# Nanobody swaps against a DsrE family protein

The target is a DsrE family protein from an unclassified Allobranchiibius.

Target sequence: MRIPDDQDPSVVMHLPDQTTLAAGLLSATNMRRELGQETVIEIVVQGAAVRHLCNDSDLSSTIKKTLLHGCTVAACGNSLRAQNLDPQLLIDGINVVPSAVAYVAQRQWRGAAYVRL

Starting nanobody, numbered sequentially: EVQLVESGGGLVQAGGSLGLSCSASGLNVKNYFNGWYRQAPGKQREFVARIVRNGVTNYADTVKGRFTISRDNAKNTVYLQMNSLKPEDTAVYYCSSRSLLGDRYWGQGTLVTVSS

Modelled complex:
Amino acid sequence: MRIPDDQDPSVVMHLPDQTTLAAGLLSATNMRRELGQETVIEIVVQGAAVRHLCNDSDLSSTIKKTLLHGCTVAACGNSLRAQNLDPQLLIDGINVVPSAVAYVAQRQWRGAAYVRL
Amino acid sequence: EVQLVESGGGLVQAGGSLGLSCSASGLNVKNYFNGWYRQAPGKQREFVARIVRNGVTNYADTVKGRFTISRDNAKNTVYLQMNSLKPEDTAVYYCSSRSLLGDRYWGQGTLVTVSS
């Protein structure tokens, strides 16, 4: 049974730069609390900010906490290449998408709410 | 062709336990968000549990602590262990798989009846 418009409520939080990343991660936790467990909350990171998604990042524990709250995190593949970052260095559980902006657009076409900080 | 096939439904007494399985073909469950949903007669389908690609789980508040979702990637199967069952858990249970982009597949459902 396939029904393309039968989607969970969902939010894509777009973090295009590193200056709001820590605040964005905390906001995702608050969003989970307010929107309930059924909501799909996706964090999409691009640009130089993808460097903070690695295991050696100062934000590693915050990212792991965000993942444990059932949020997902996606790194822009184009950004990882631009930063010369091996995807194997990413914190376990982070998804890689080819292009963050294309992914954000495609999620919105499927009804995801867009949030940018 | 993607197929999701639920099994394990049946009649169980309140306070009892029941395990559901969802066998997948045409996709690898490890690459999908996998979930269980349920629909009682006359009600809308509601979220029960989800397991995302990295293994993190979400549960509806009404089942948290009683139900456990799990996944066996080698068997391409998603499970729902239901403990401490209540009559209000009576419903048709559906498994679902969703791609990152939001393409969603559903099983045909399996009936769970919890008697008092």

All structures and binding changes here are computed predictions, unconfirmed by measurement.

## CDR2 and CDR3

Q: The binder's Asn58 hydrogen-bonds to target Gln37, while its Gly102 grazes target Arg107 and Arg110. How does predicted affinity change with N58Q/G102N?

A: It falls. Gln58 trades the Gln37 bond for packing on target Gly70. Asn102 bonds to both arginines, but binder Leu101 loses its backbone bond to Arg107, which may offset that gain.

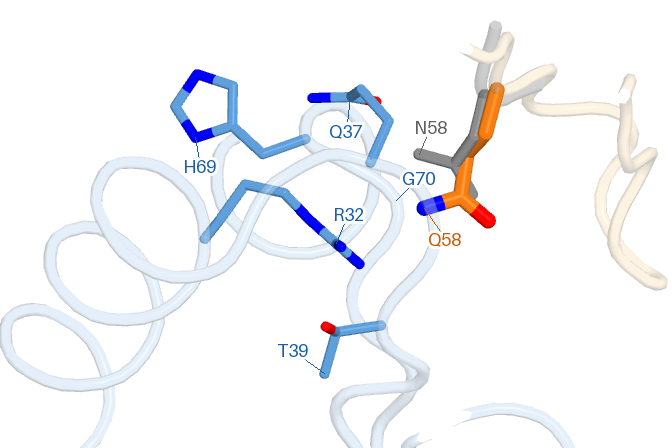
N58Q near target Gln37 and Gly70, with the old side chain gray, the new one orange and target residues blue. Each close-up shows one of several predicted models, with close polar atoms joined by dashes; only those that persist from model to model count as bonds in the text.

Q: Binder Asn54 rests on target Gly93, and Asn58 bonds to target Gln37. Assuming N54L/N58D, is binding predicted to drop?

A: Yes, sharply. No reliable pose emerges, so contacts cannot explain the loss.

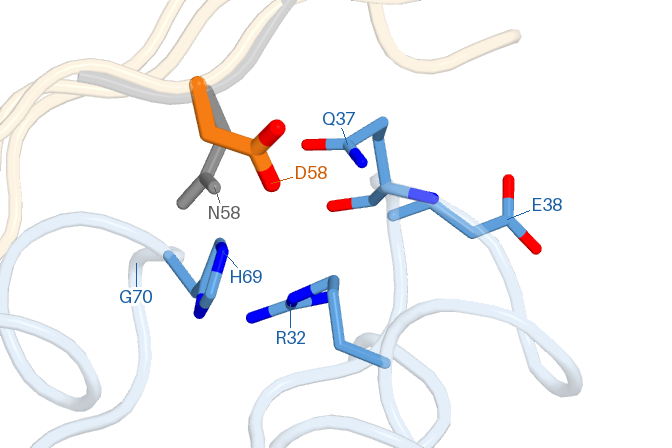
N58D laid onto the earlier design's pose, near target Arg32 and Gln37.

Q: Binder Tyr59 skims target Gln37, and Ser99 has no lasting contact. Is Y59T/S99D a predicted upgrade or downgrade?

A: An upgrade, and it becomes the running best. Binder Leu101 gains packing on target Arg110, but neither swapped position changes its contacts, so any benefit is probably indirect.

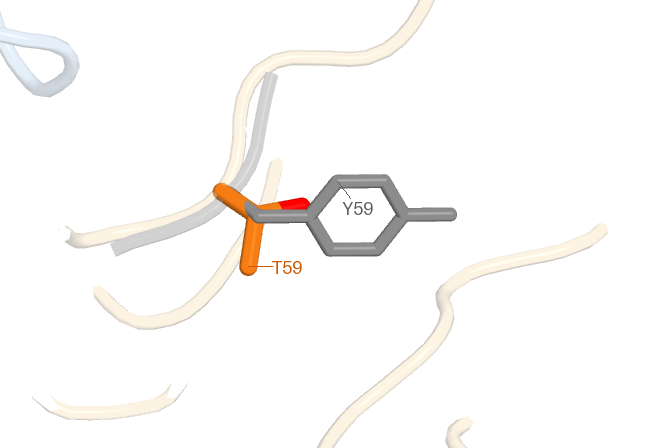
Y59T, with no target residue close enough to draw.

Q: Binder Asn58 now bonds to target Gln37 and the His69 backbone. Leu101 packs on target Tyr103, Gln106 and Arg110, and its backbone bonds to Arg107. What does N58D/L101I do to predicted affinity?

A: It falls steeply. Asp58 forms a salt bridge with target Arg32 but loses both hydrogen bonds, while Ile101 loses the backbone bond and Arg110 packing. The new bridge apparently cannot compensate, though neither swap is tested alone.

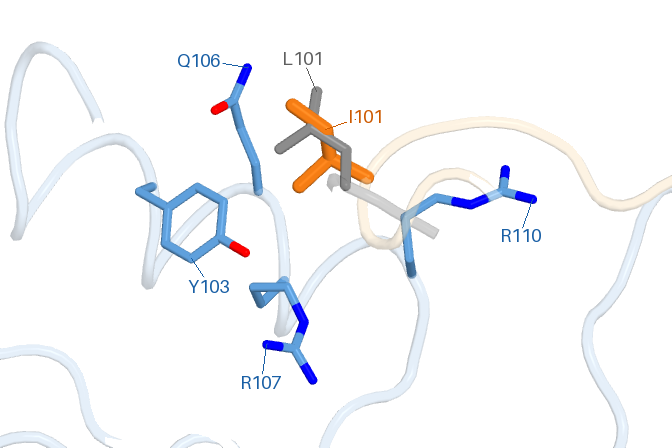
L101I among target Tyr103, Gln106, Arg107 and Arg110.

Q: Binder Asn58 retains those bonds to target Gln37 and His69. Would N58L alone be expected to weaken binding?

A: No, binding is predicted to strengthen, and the swap joins the running best. Leu58 packs on target Arg32, Gln37 and Gly70, and binder Arg50 no longer sits close to the like charge of Arg32. Arginine and glutamine have nonpolar stems, which may explain why leucine suits this polar-looking patch.

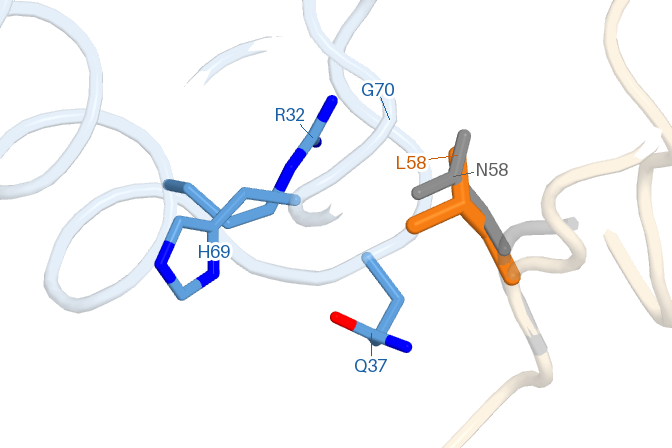
N58L beside target Arg32, Gln37 and Gly70.

## Around the target's Asp8, Glu42 and Thr72

Q: Binder Val52 brushes target Gly70, while Arg98 forms a salt bridge with target Glu42 near the like-charged Arg107. Does V52A/R98W model as an upgrade or a downgrade?

A: A downgrade. Ala52 makes no stable contact, and Trp98 only grazes target Asp8. Binder Arg50 also loses its bridge to Asp8, so the cost may come from disturbing neighbors.

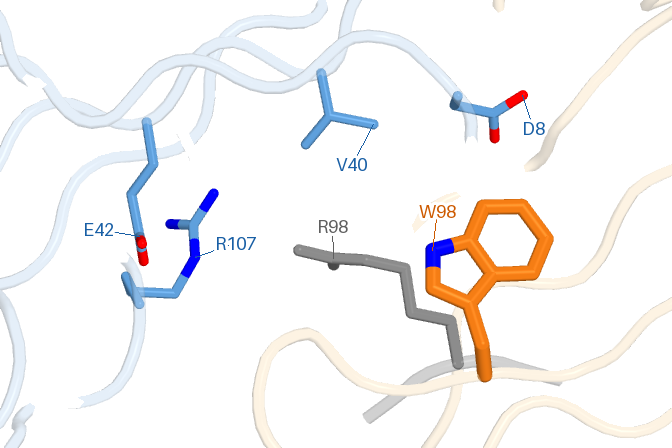
R98W near target Asp8, Glu42 and Arg107.

Q: Binder Phe33 lies against target Thr72. How does predicted affinity respond to F33Y?

A: It holds steady, so the running best stands. Tyr33 packs on the same residue, and its hydroxyl finds no target partner.

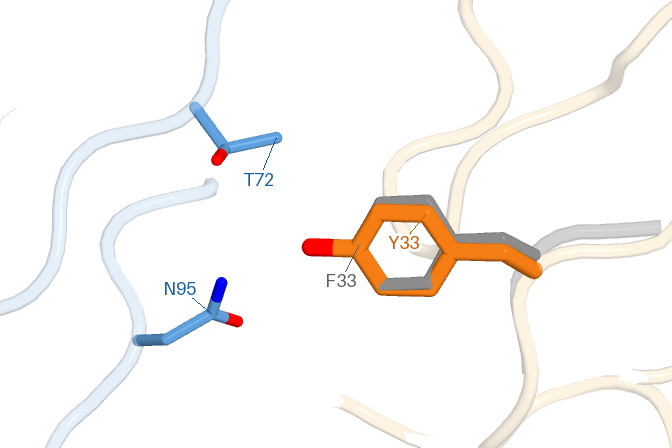
F33Y beside target Thr72 and Asn95.

Q: Binder Arg50 pairs with target Asp8 and bonds to the Glu38 backbone, while Gly102 skims target Arg107. Is R50T/G102N predicted to reduce binding?

A: Yes. Thr50 loses both interactions, while Asn102 makes a backbone bond to target Arg110. Threonine's short reach is a plausible cause, but G102N appeared in an earlier losing pair and may share the blame.

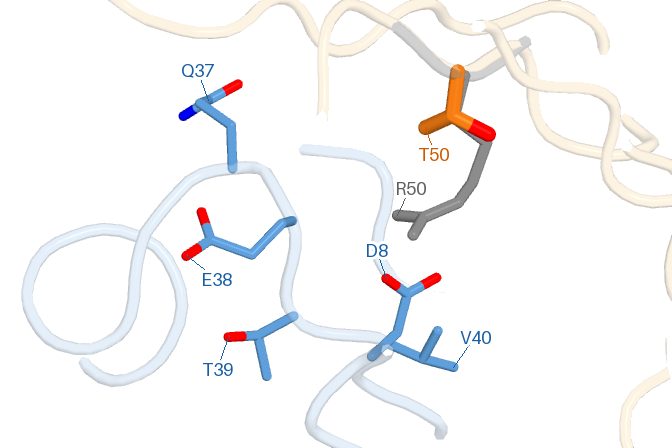
R50T near target Asp8 and Glu38.

Q: Binder Arg98 still bridges to target Glu42, close to Arg107. For predicted binding, is R98K an upgrade or a downgrade?

A: Neither; it is a sideways move and is not kept. Lys98 bridges to target Asp8 instead, suggesting that the Glu42 pairing is replaceable.

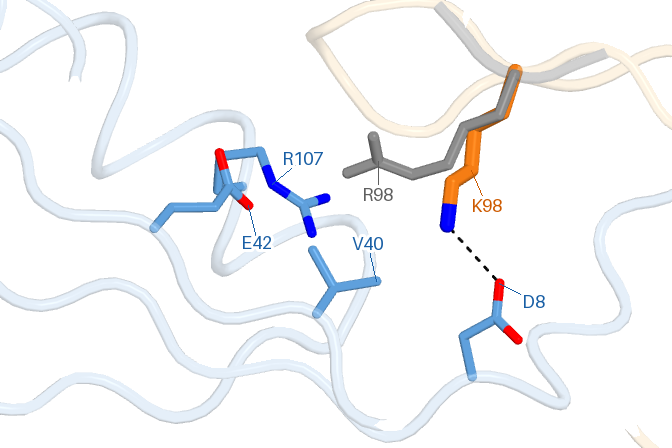
R98K near target Asp8, Glu42 and Arg107.

## The CDR loops and the target's Gly70, Gly93 and Tyr103

Q: Binder Asn54 lightly touches target Leu67 and Gly93. Leu101 packs on target Tyr103, Gln106 and Arg110, with a backbone bond to Arg107. What change in predicted affinity follows N54E/L101N?

A: A large fall. Glu54 packs on Gly93, but Asn101 makes only a backbone bond to Arg110, and binder Leu100 loses its packing on target Asn95 and Tyr103. A polar side chain probably suits this surface poorly, though Glu54 could contribute.

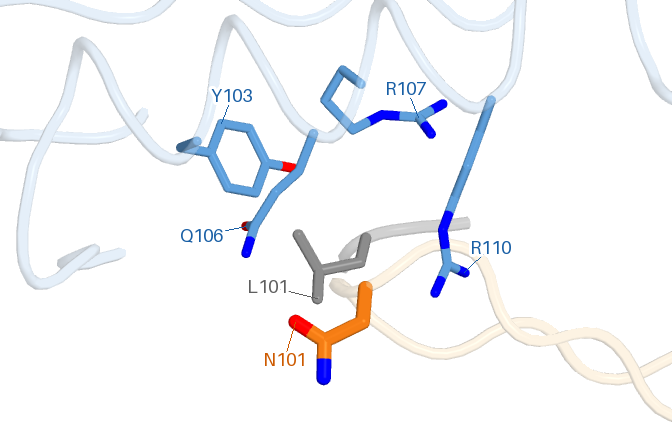
L101N among target Tyr103, Gln106, Arg107 and Arg110.

Q: Binder Tyr32 makes no consistent target contact. With Y32F, is binding predicted to drop?

A: No, it should stay level, and the swap is set aside. Phe32 also stays clear of the target, so the hydroxyl seems dispensable.

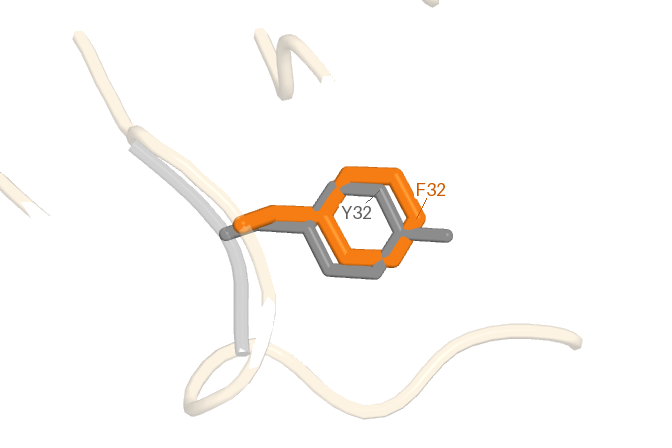
Y32F, with no target residue near enough to show.

Q: Binder Val52 just reaches target Gly70, and Asn54 grazes target Leu67 and Gly93. Is V52Q/N54Y a predicted upgrade or downgrade?

A: Neither, and the running best is unchanged. Gln52 packs on Gly70 and bonds to its backbone, while Tyr54 packs on Gly93. The added contacts may only repay the cost of shedding water and fixing larger side chains in place.

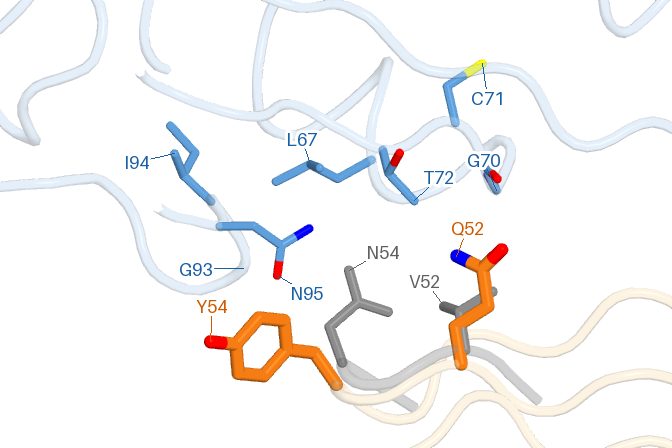
V52Q/N54Y near target Leu67, Gly70 and Gly93.

Q: Binder Val52 brushes target Gly70, while Leu100 packs on target Asn95 and Tyr103 and bonds to Tyr103 through its backbone. Where does predicted affinity go with V52S/L100I?

A: Far down, with no dependable pose to inspect. Isoleucine's branch near the backbone might distort the loop, or serine might offer too little packing; the two cannot be separated.

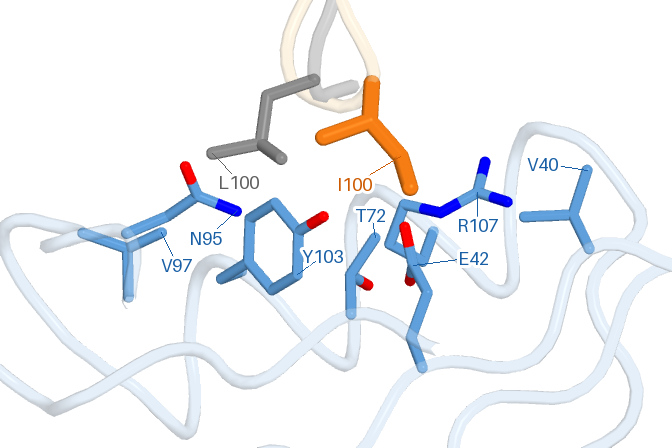
L100I laid onto the earlier design's pose, near target Asn95 and Tyr103.

Q: Binder Val52 still skims target Gly70, and Leu101 still meets target Tyr103, Gln106, Arg107 and Arg110. Assuming V52L/L101V, is binding expected to weaken?

A: No, it is predicted to rise, and both swaps enter the running best. Leu52 packs on Gly70, while Val101 preserves leucine's packing and backbone bond, although binder Leu100 stops packing on Tyr103. Leucine's longer nonpolar reach at 52 may help, but neither swap can be credited alone.

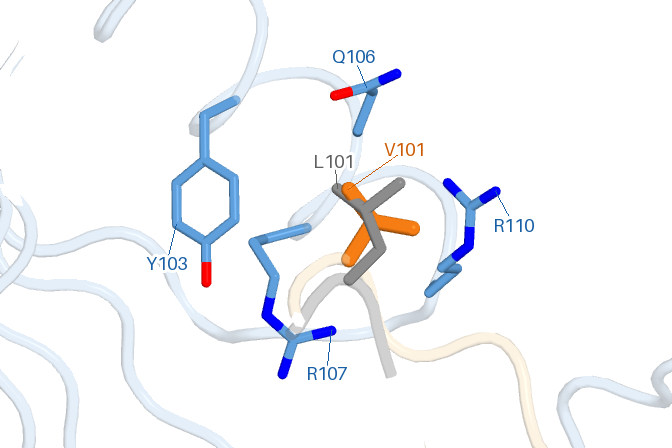
L101V among target Tyr103, Gln106, Arg107 and Arg110.

## The flanks of CDR3

Q: Binder Arg98, now without its Glu42 bridge, sits near target Arg107, and Tyr105 has no lasting contact. Is R98F/Y105E modelled as an upgrade or a downgrade?

A: It is a sideways move and is not adopted. Phe98 grazes target Asp8, and Glu105 engages nothing. Relief from charge repulsion and new packing by binder Leu100 may be offset as Leu100 and Val101 lose their backbone bonds to the target.

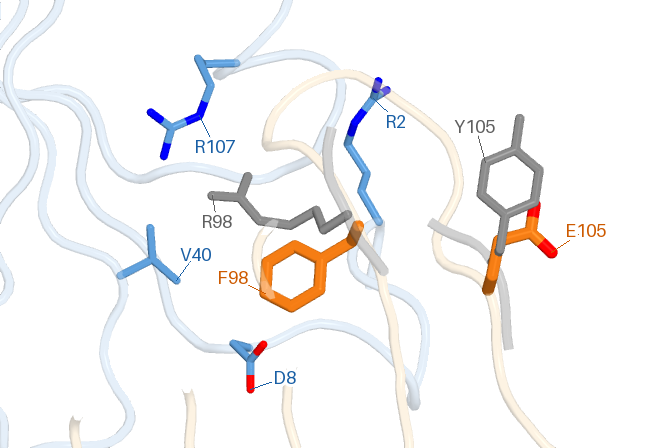
R98F/Y105E near target Arg2, Asp8 and Arg107.

Q: Binder Tyr105 remains without a stable target contact. How does Y105R alter predicted affinity?

A: It stays about the same, and tyrosine is retained. Arg105 finds no partner either, which probably explains this position's tolerance.

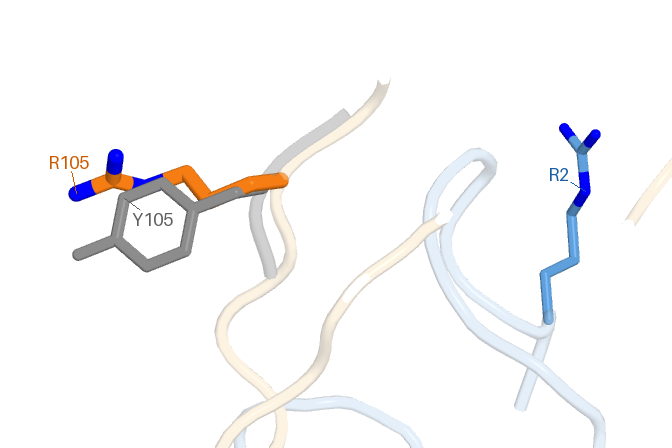
Y105R near target Arg2.

## What the target wants

The overall best carries V52L/N58L/Y59T/S99D/L101V and is predicted to bind far better than the starting nanobody.

Final sequence: EVQLVESGGGLVQAGGSLGLSCSASGLNVKNYFNGWYRQAPGKQREFVARILRNGVTLTADTVKGRFTISRDNAKNTVYLQMNSLKPEDTAVYYCSSRDLVGDRYWGQGTLVTVSS

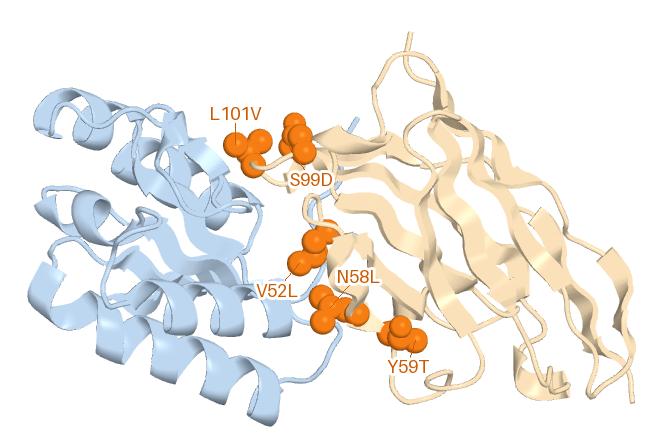
The final complex, with the target pale blue, the binder pale orange and side chains that differ from the start as orange spheres.

The predictions favor nonpolar packing in two areas. In CDR2, leucines at 52 and 58 cover target Gly70, with Leu58, the only improvement shown by a lone swap, also reaching Arg32. In CDR3, binder Leu100 and Val101 cover target Asn95, Tyr103, Gln106 and Arg110, while their backbones bond to Tyr103 and Arg107.

Charge pairs complete the modelled interface: binder Arg50 and Arg104 with target Asp8, and binder Asp103 with target Arg110. Binder aromatics at 33, 37 and 47 rest on target Thr72, Asp8 and Gln37/Glu38, respectively. Binder positions 32 and 105 appear tolerant, and 98 accepts lysine.

The predictions disfavor binder variants with aspartate or glutamine at 58, threonine at 50, alanine or serine at 52, leucine or glutamate at 54, tryptophan at 98, isoleucine at 100 or 101, and asparagine at 101 or 102. Each appeared only in paired swaps, so these warnings are tentative.